# Mutating a nanobody against an Actinomycetes thioesterase

The target is a thioesterase from Actinomycetes: MYGHLNNTIYYQAMDTAINTWFMSRTGLDPLHDDVIGFCVSSSCQFRAAAGFPEELVVELRSVRIGTTSLAWSPRILRSSDDSLLADGTFVTVFVDSVNRRPVPVPERIRTALEAAFELVPASH

The starting nanobody, numbered sequentially along its chain: QVQLQESGGGSVQAGGSLKLSCAASGRNDPQLVLGWFRQAPGQDREFVATIESLKTGIYADSVKGRFTISRDNAKNTGYLQMNSLKPEDTAVYYCAAFRWEPKNDNYIKLYWGQGTQVTVSS

The predicted pose of the binder on its target:
Amino acid sequence: MYGHLNNTIYYQAMDTAINTWFMSRTGLDPLHDDVIGFCVSSSCQFRAAAGFPEELVVELRSVRIGTTSLAWSPRILRSSDDSLLADGTFVTVFVDSVNRRPVPVPERIRTALEAAFELVPASH
Amino acid sequence: QVQLQESGGGSVQAGGSLKLSCAASGRNDPQLVLGWFRQAPGQDREFVATIESLKTGIYADSVKGRFTISRDNAKNTGYLQMNSLKPEDTAVYYCAAFRWEPKNDNYIKLYWGQGTQVTVSS
Repeated sequence: MYGHLNNTIYYQAMDTAINTWFMSRTGLDPLHDDVIGFCVSSSCQFRAAAGFPEELVVELRSVRIGTTSLAWSPRILRSSDDSLLADGTFVTVFVDSVNRRPVPVPERIRTALEAAFELVPASH
Repeated sequence: QVQLQESGGGSVQAGGSLKLSCAASGRNDPQLVLGWFRQAPGQDREFVATIESLKTGIYADSVKGRFTISRDNAKNTGYLQMNSLKPEDTAVYYCAAFRWEPKNDNYIKLYWGQGTQVTVSS
């Protein structure tokens, strides 16, 4: 590393924050039996470099919610001054675990999202 | 703040095993995610594994099937069992923690440990 964090660390931090929110804030296990969520796309844009071991903040500010999908818009901020280092888009689709066809976002997950975030309907 | 202390690094022959530990200070937080990153000389720091309180771990493809991440919530400690070690696993291994900020439910802060050296000789 040339004295800065690379794209992989930002991507993993965003992915970890989303998964952490999902598992710990919904308080449920709806994803293990009949319905599973897959990340079907993700992207990350660099805005500025951060040095190691600089402390970072992952912000989960808003989510777009469709019938069978979620689109997260996380940001990486420098902890010391809140400057924007990276932002991304992560899309999760819910599918039946057996036939893998899209199913609606589980109600318990929708309820937790509505309590925590500004939801925006997904465009098609 | 979270302070992280790694232990368990050392030298081993290829094919051998090591177990790393990462003790996290502060209150026991079931939302705390512990993980491991590594950095070989002259390379970027790369993801190895993460684990949330009661869930299975998530792994980088390069270590899947050989490494197992686990945690003991009573001790607020994460573990990385490394089996079938290869020379390319030689790196400084850094513990990482992700924790919700008390003042903002939409913020997760990332903390780093100081690192522990793992050397795998052929």

Every structure and binding outcome here comes from a computed prediction, not a measurement.

## 1. What does L110R do in the nanobody's CDR3?

Result: Predicted binding is reduced. L110 lies against target L56, and their backbones share a hydrogen bond. The mutant cannot be placed reliably on the target, so its contacts are unknown, but a charge probably suits this greasy spot poorly. The starting nanobody remains the parent sequence.

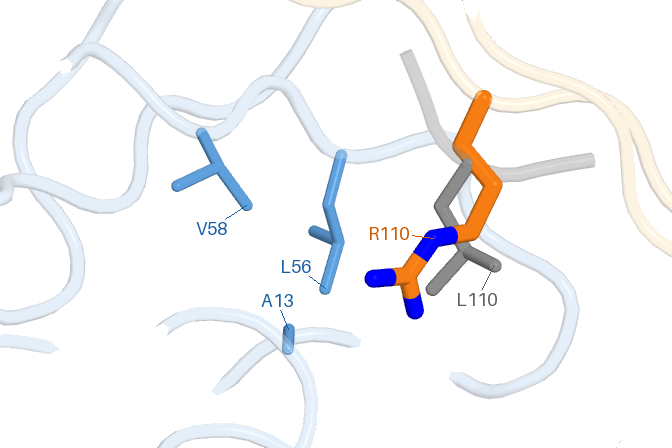
L110R near target A13, L56 and V58, with the old side chain gray, the new one orange and target residues blue. These views use one predicted model apiece and draw its polar contacts as dashes; the text follows the consensus of the predictions, so the two can differ.

## 2. How does I108F fare in the same loop?

Result: I108F is expected to help greatly. Isoleucine touches target A17 and makes a backbone hydrogen bond with V58. Phenylalanine keeps both and adds packing against target T16, T20 and V58, while nanobody W100 gains contact with target A17 and L60. The larger ring seems to fill the space between helix and strand better. I108F joins the parent sequence.

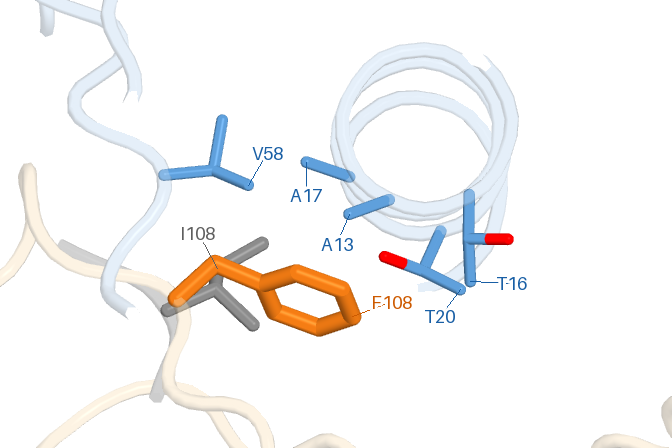
I108F among target T16, A17, T20 and V58.

## 3. What happens with F98R, Y107S and L110F together?

Result: The predicted effect is strongly negative. In the parent sequence, F98 rests on target A13 and T16, Y107 on target V57, E59 and L77, and L110 on target L56. No dependable binding arrangement emerges for the mutant. Disturbed CDR3 packing is a plausible cause, though no single mutation can be blamed.

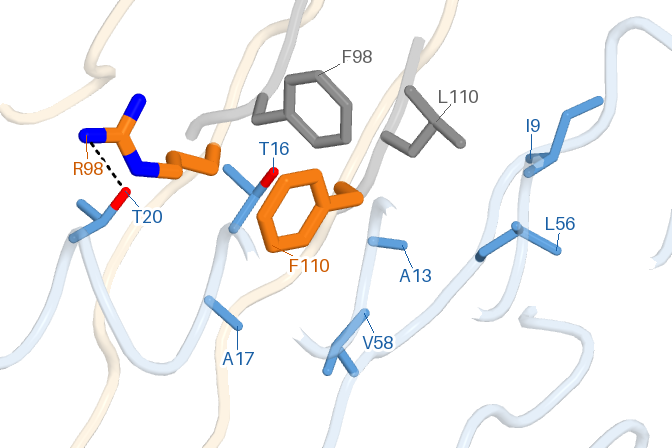
L110F and F98R near target A13, T16, L56 and V58.

## 4. What about E52Q, F108V and K109N?

Result: This mutant is a poorer predicted binder. V108 keeps the backbone bond to target V58 but loses the ring's packing. N109 gives up lysine's salt bridge to target E55 and hydrogen bond to S79. In CDR2, Q52 still meets target T20 but no longer M23. Any of these losses could contribute.

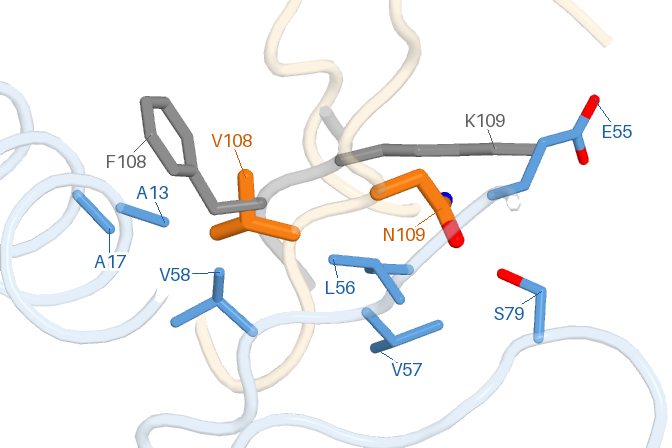
F108V and K109N beside target A17, E55, V58 and S79.

## 5. Does V33L in CDR1 make a difference?

Result: V33L is predicted to destabilize the complex severely. Valine sits against T20 on a target helix, whereas the leucine mutant has no trustworthy modelled position. Both side chains are hydrophobic, so valine's compact shape may be what matters.

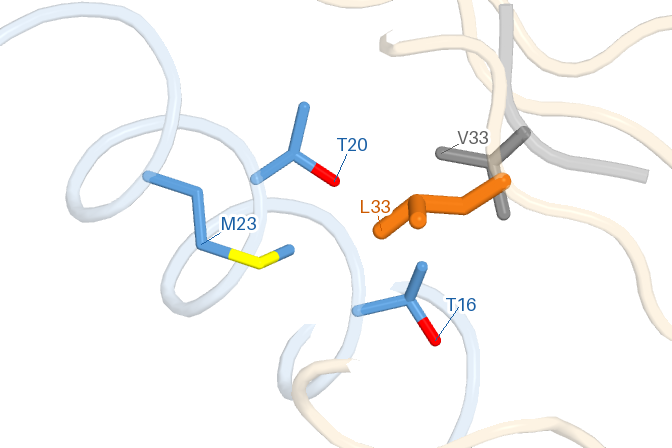
V33L facing target T16, T20 and M23.

## 6. What comes of L54R, T56I and D105G?

Result: Predicted binding is improved. L54 has no stable partner, but R54 reaches from CDR2 to target M23, a contact that suits arginine's long hydrocarbon stem. Nanobody position 56 makes no lasting contact before or after, and position 105 only grazes target R25 either way. The new contact may explain the gain, but the mutations are not tested separately. All three enter the parent sequence.

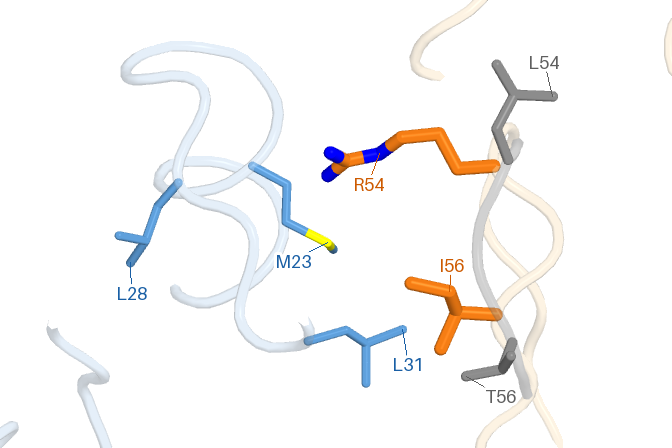
L54R and T56I near target M23, L28 and L31.

## 7. How does the complex respond to N104G?

Result: The mutation is expected to hurt considerably. Neither residue at this CDR3 position holds a target contact, so direct interactions do not explain the drop. Elsewhere, a few contacts are gained, while E52 leaves target M23 and Y107 leaves target L77. A second glycine beside G105 might make the loop too flexible.

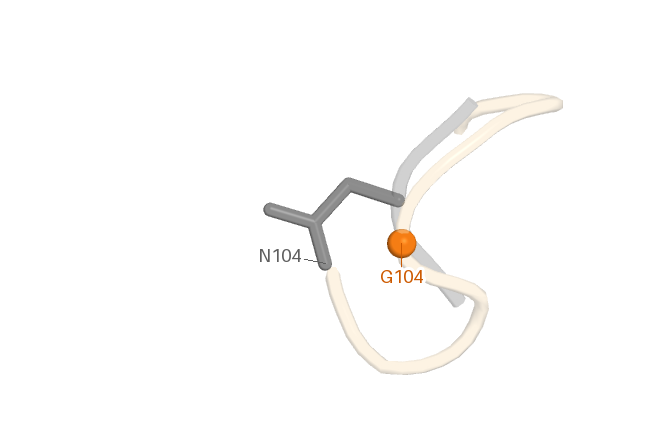
N104G, with no target residue close enough to draw.

## 8. Where do S53F, N106T and K109I lead?

Result: The predicted effect is negative. Nanobody F53 gains contact with target S24. T106 keeps the backbone pairing with target L60 and touches F117, but loses asparagine's additional hydrogen bond to L60. I109 cannot reproduce lysine's bonds to target E55 and S79. The lost polar interactions may outweigh the added packing.

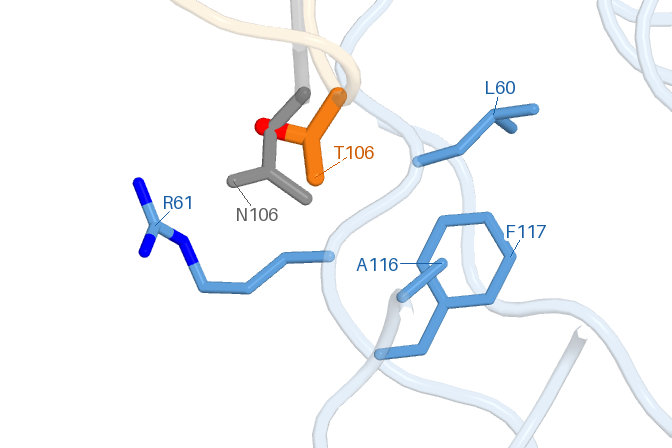
N106T beside target L60, R61 and F117.

## 9. What do S53F, K103P and Y107R change?

Result: Together they are predicted to stabilize the complex. Y107 lies against target V57, E59 and L77. Arginine keeps the V57 contact and forms salt bridges with target E59 and D82, a good match for this acidic patch.

Nanobody positions 53 and 103 have no persistent partner before or after, though proline may stiffen CDR3. The backbones of N104 and G105 now hydrogen-bond to target R25, and I56 meets target P30. The credit cannot be divided among the three mutations, and all pass into the parent sequence.

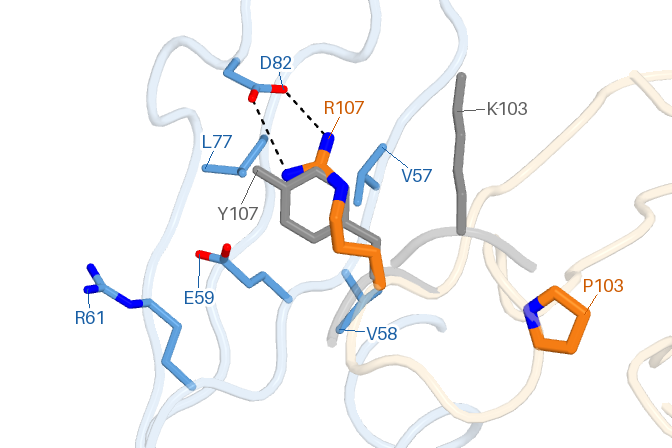
Y107R and K103P, shown with target V57, E59, L77 and D82.

## 10. What is the effect of nanobody mutations D29T, N106T and K109A?

Result: Predicted binding is sharply reduced. A109 loses the bonds to target E55 and S79, and T106 again lacks the extra hydrogen bond to target L60. W100 also loses its packing against target A17, W21 and L60. Position 29 in CDR1 has no regular contact in either form, so the CDR3 mutations are the likelier cause.

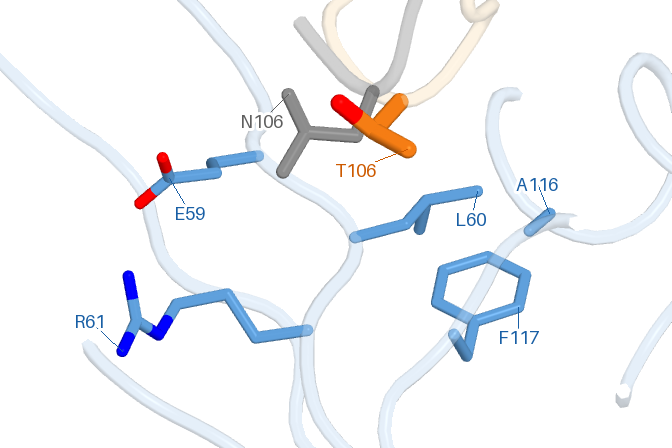
N106T near target E59, L60, R61 and F117.

## 11. How do V33T, F98L and K109R play out?

Result: They give a much poorer predicted binder. R109 retains the positive charge and the hydrogen bond to target S79, yet loses the E55 salt bridge. L98 trades target A13 for A17, T33 hydrogen-bonds to target T20, and W100 again loses its packing. Even chemically conservative mutations can apparently upset the fit when combined.

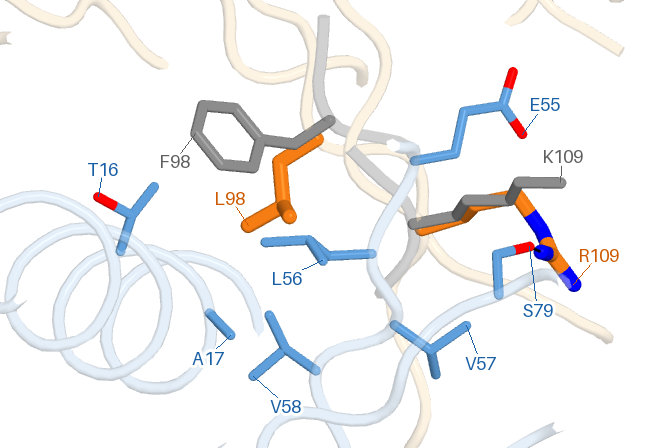
K109R and F98L with target T16, A17, E55 and S79.

## 12. What follows from V33N, R54K and L110F?

Result: This combination is expected to hurt badly. In the current parent sequence, R54 hydrogen-bonds to the backbones of target M23 and L28 and forms a salt bridge with target D29. Lysine keeps none of this, perhaps because it lacks arginine's broad spread of hydrogen-bond donors. N33 only skims target T20. F110 adds contacts with target A13 and V58, but F98 loses target A13, which may reflect crowding.

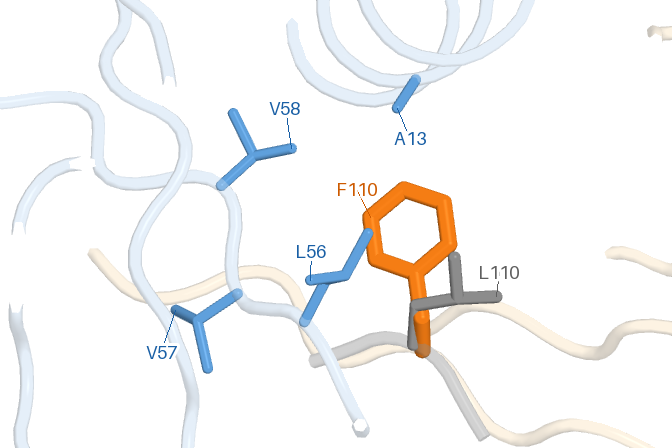
L110F against target A13, L56 and V58.

## 13. What do W100Y, N106Y and Y111H do to CDR3?

Result: Predicted binding is reduced. Y100 keeps contact with target W21 and bonds to the A17 backbone, but no longer reaches L60. Y106 spreads across target E59, L60, R61 and F117, and H111 hydrogen-bonds to target E55 where tyrosine simply rests against it. However, asparagine's extra bond to target L60 disappears, as do the loop's backbone bonds to target R25, suggesting that the new contacts come at a cost to loop shape.

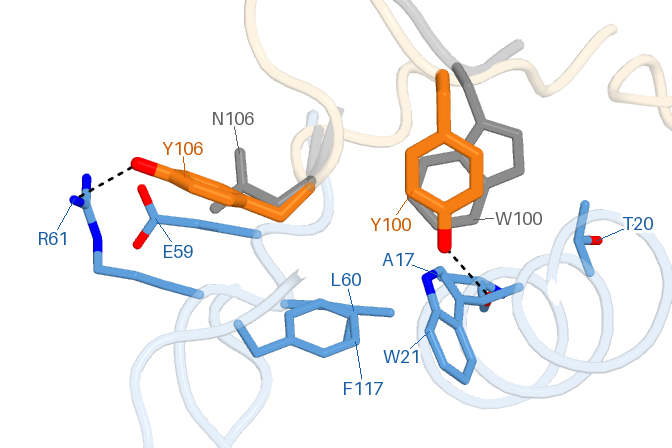
N106Y and W100Y among target A17, W21, L60, R61 and F117.

## 14. How about Q31D, W100Q and N106W?

Result: The trio is predicted to destabilize the complex greatly. D31 in CDR1 gains a salt bridge to target R25, and W106 covers target L60, R61, F117 and E118. Q100, though, exchanges tryptophan's packing against target A17, W21 and L60 for a hydrogen bond to R25, while N104 and G105 lose their bonds to that arginine. The added contacts probably cannot replace a large hydrophobic anchor and those backbone bonds.

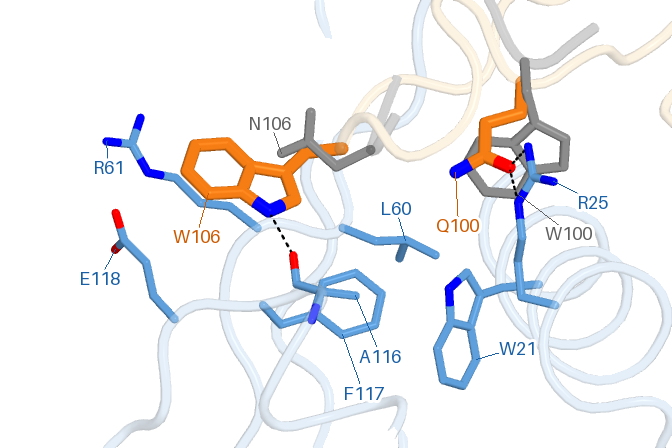
N106W and W100Q near target W21, R25, L60 and F117.

## 15. Does E52L in CDR2 shift anything?

Result: Predicted binding is essentially unchanged, and the parent sequence keeps E52. Glutamate and leucine both lean on target M23, which suggests that the charge is dispensable. Nearby, nanobody F53 gains contact with target M23 and S24, while V33 loses target T20.

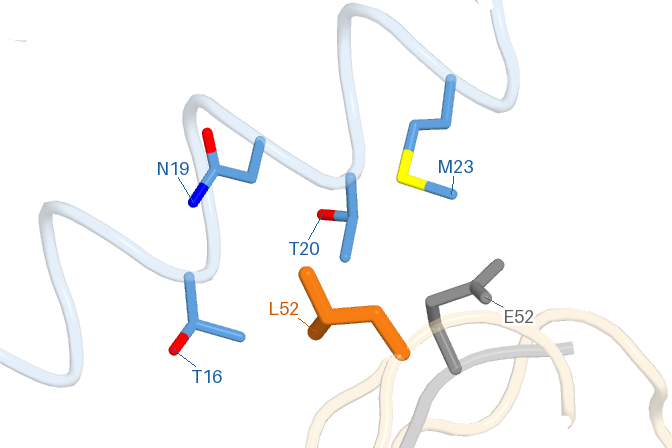
E52L beside target N19, T20 and M23.

## 16. What happens with V33Y, R54L and G105S?

Result: The predicted effect is heavily negative. L54 loses arginine's bonds to target M23, L28 and D29, which a hydrocarbon side chain cannot make. Y33 still touches target T20, and S105 keeps its backbone bond to target R25, although N104 loses its own. Removing arginine is a likely contributor, but V33L suggests that enlarging position 33 could also be costly.

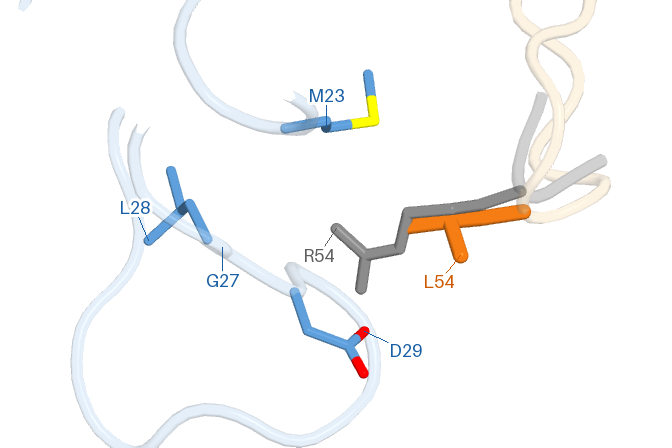
R54L near target M23, L28 and D29.

## 17. What does I56W do in CDR2?

Result: I56W is expected to hurt. Isoleucine contacts target P30, whereas tryptophan settles on L31. R54 loses its bond to target L28, and framework residues R45 and Y94 lose contact with target F52. The bulky ring may nudge the whole nanobody out of position.

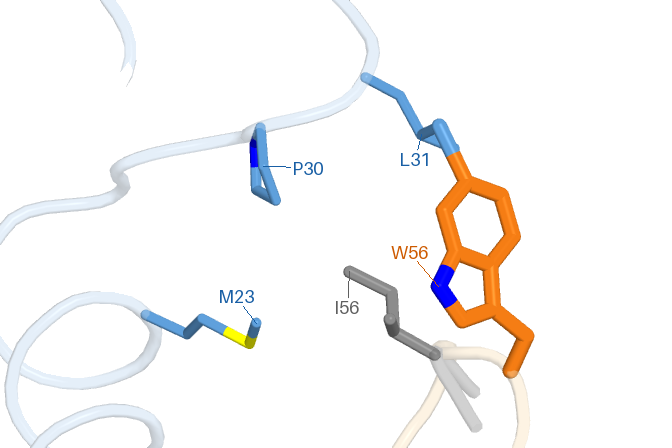
I56W beside target M23, P30 and L31.

## What this target wants from a binder

The best design is mutant 9, a far better predicted binder than the starting nanobody. It carries S53F, L54R, T56I, K103P, D105G, Y107R and I108F, and its interface is modelled with confidence.

Its sequence: QVQLQESGGGSVQAGGSLKLSCAASGRNDPQLVLGWFRQAPGQDREFVATIEFRKIGIYADSVKGRFTISRDNAKNTGYLQMNSLKPEDTAVYYCAAFRWEPPNGNRFKLYWGQGTQVTVSS

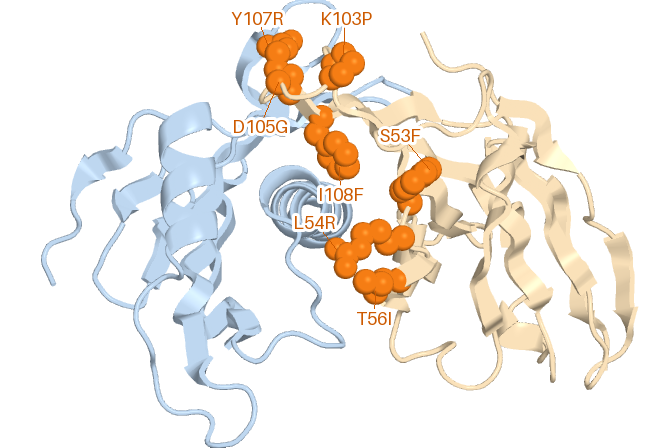
The final complex, with the target pale blue, the nanobody pale orange and side chains that differ from the start as orange spheres.

The predictions favor a CDR3 that runs along the target's strand, with the backbones of nanobody positions 106, 108 and 110 bonded to target L60, V58 and L56. Phenylalanine at 108 is the only gain traced to a single mutation. Alongside it, F98, W100 and L110 cover the hydrophobic surface around target A13, A17, W21 and L56. Framework residues F37, R45, Y94 and W112 cover the patch at target I9 and F52, though no mutant tests them.

Around this core, the favored design matches target acids with positive side chains: R107 for E59 and D82, K109 for E55, and R54 for D29. Shape seems to count as well as charge, since both R54K and K109R lose their modelled salt bridges. Asparagine is preferred at 106 for its extra hydrogen bond, although the evidence for all four positions comes from combined mutations.

The predictions also favor valine at nanobody position 33, while 52 accepts glutamate or leucine. They argue against leucine at 33, tryptophan at 56, glycine at 104 and arginine at 110, and against gaining new contacts at the expense of W100's packing or these salt bridges.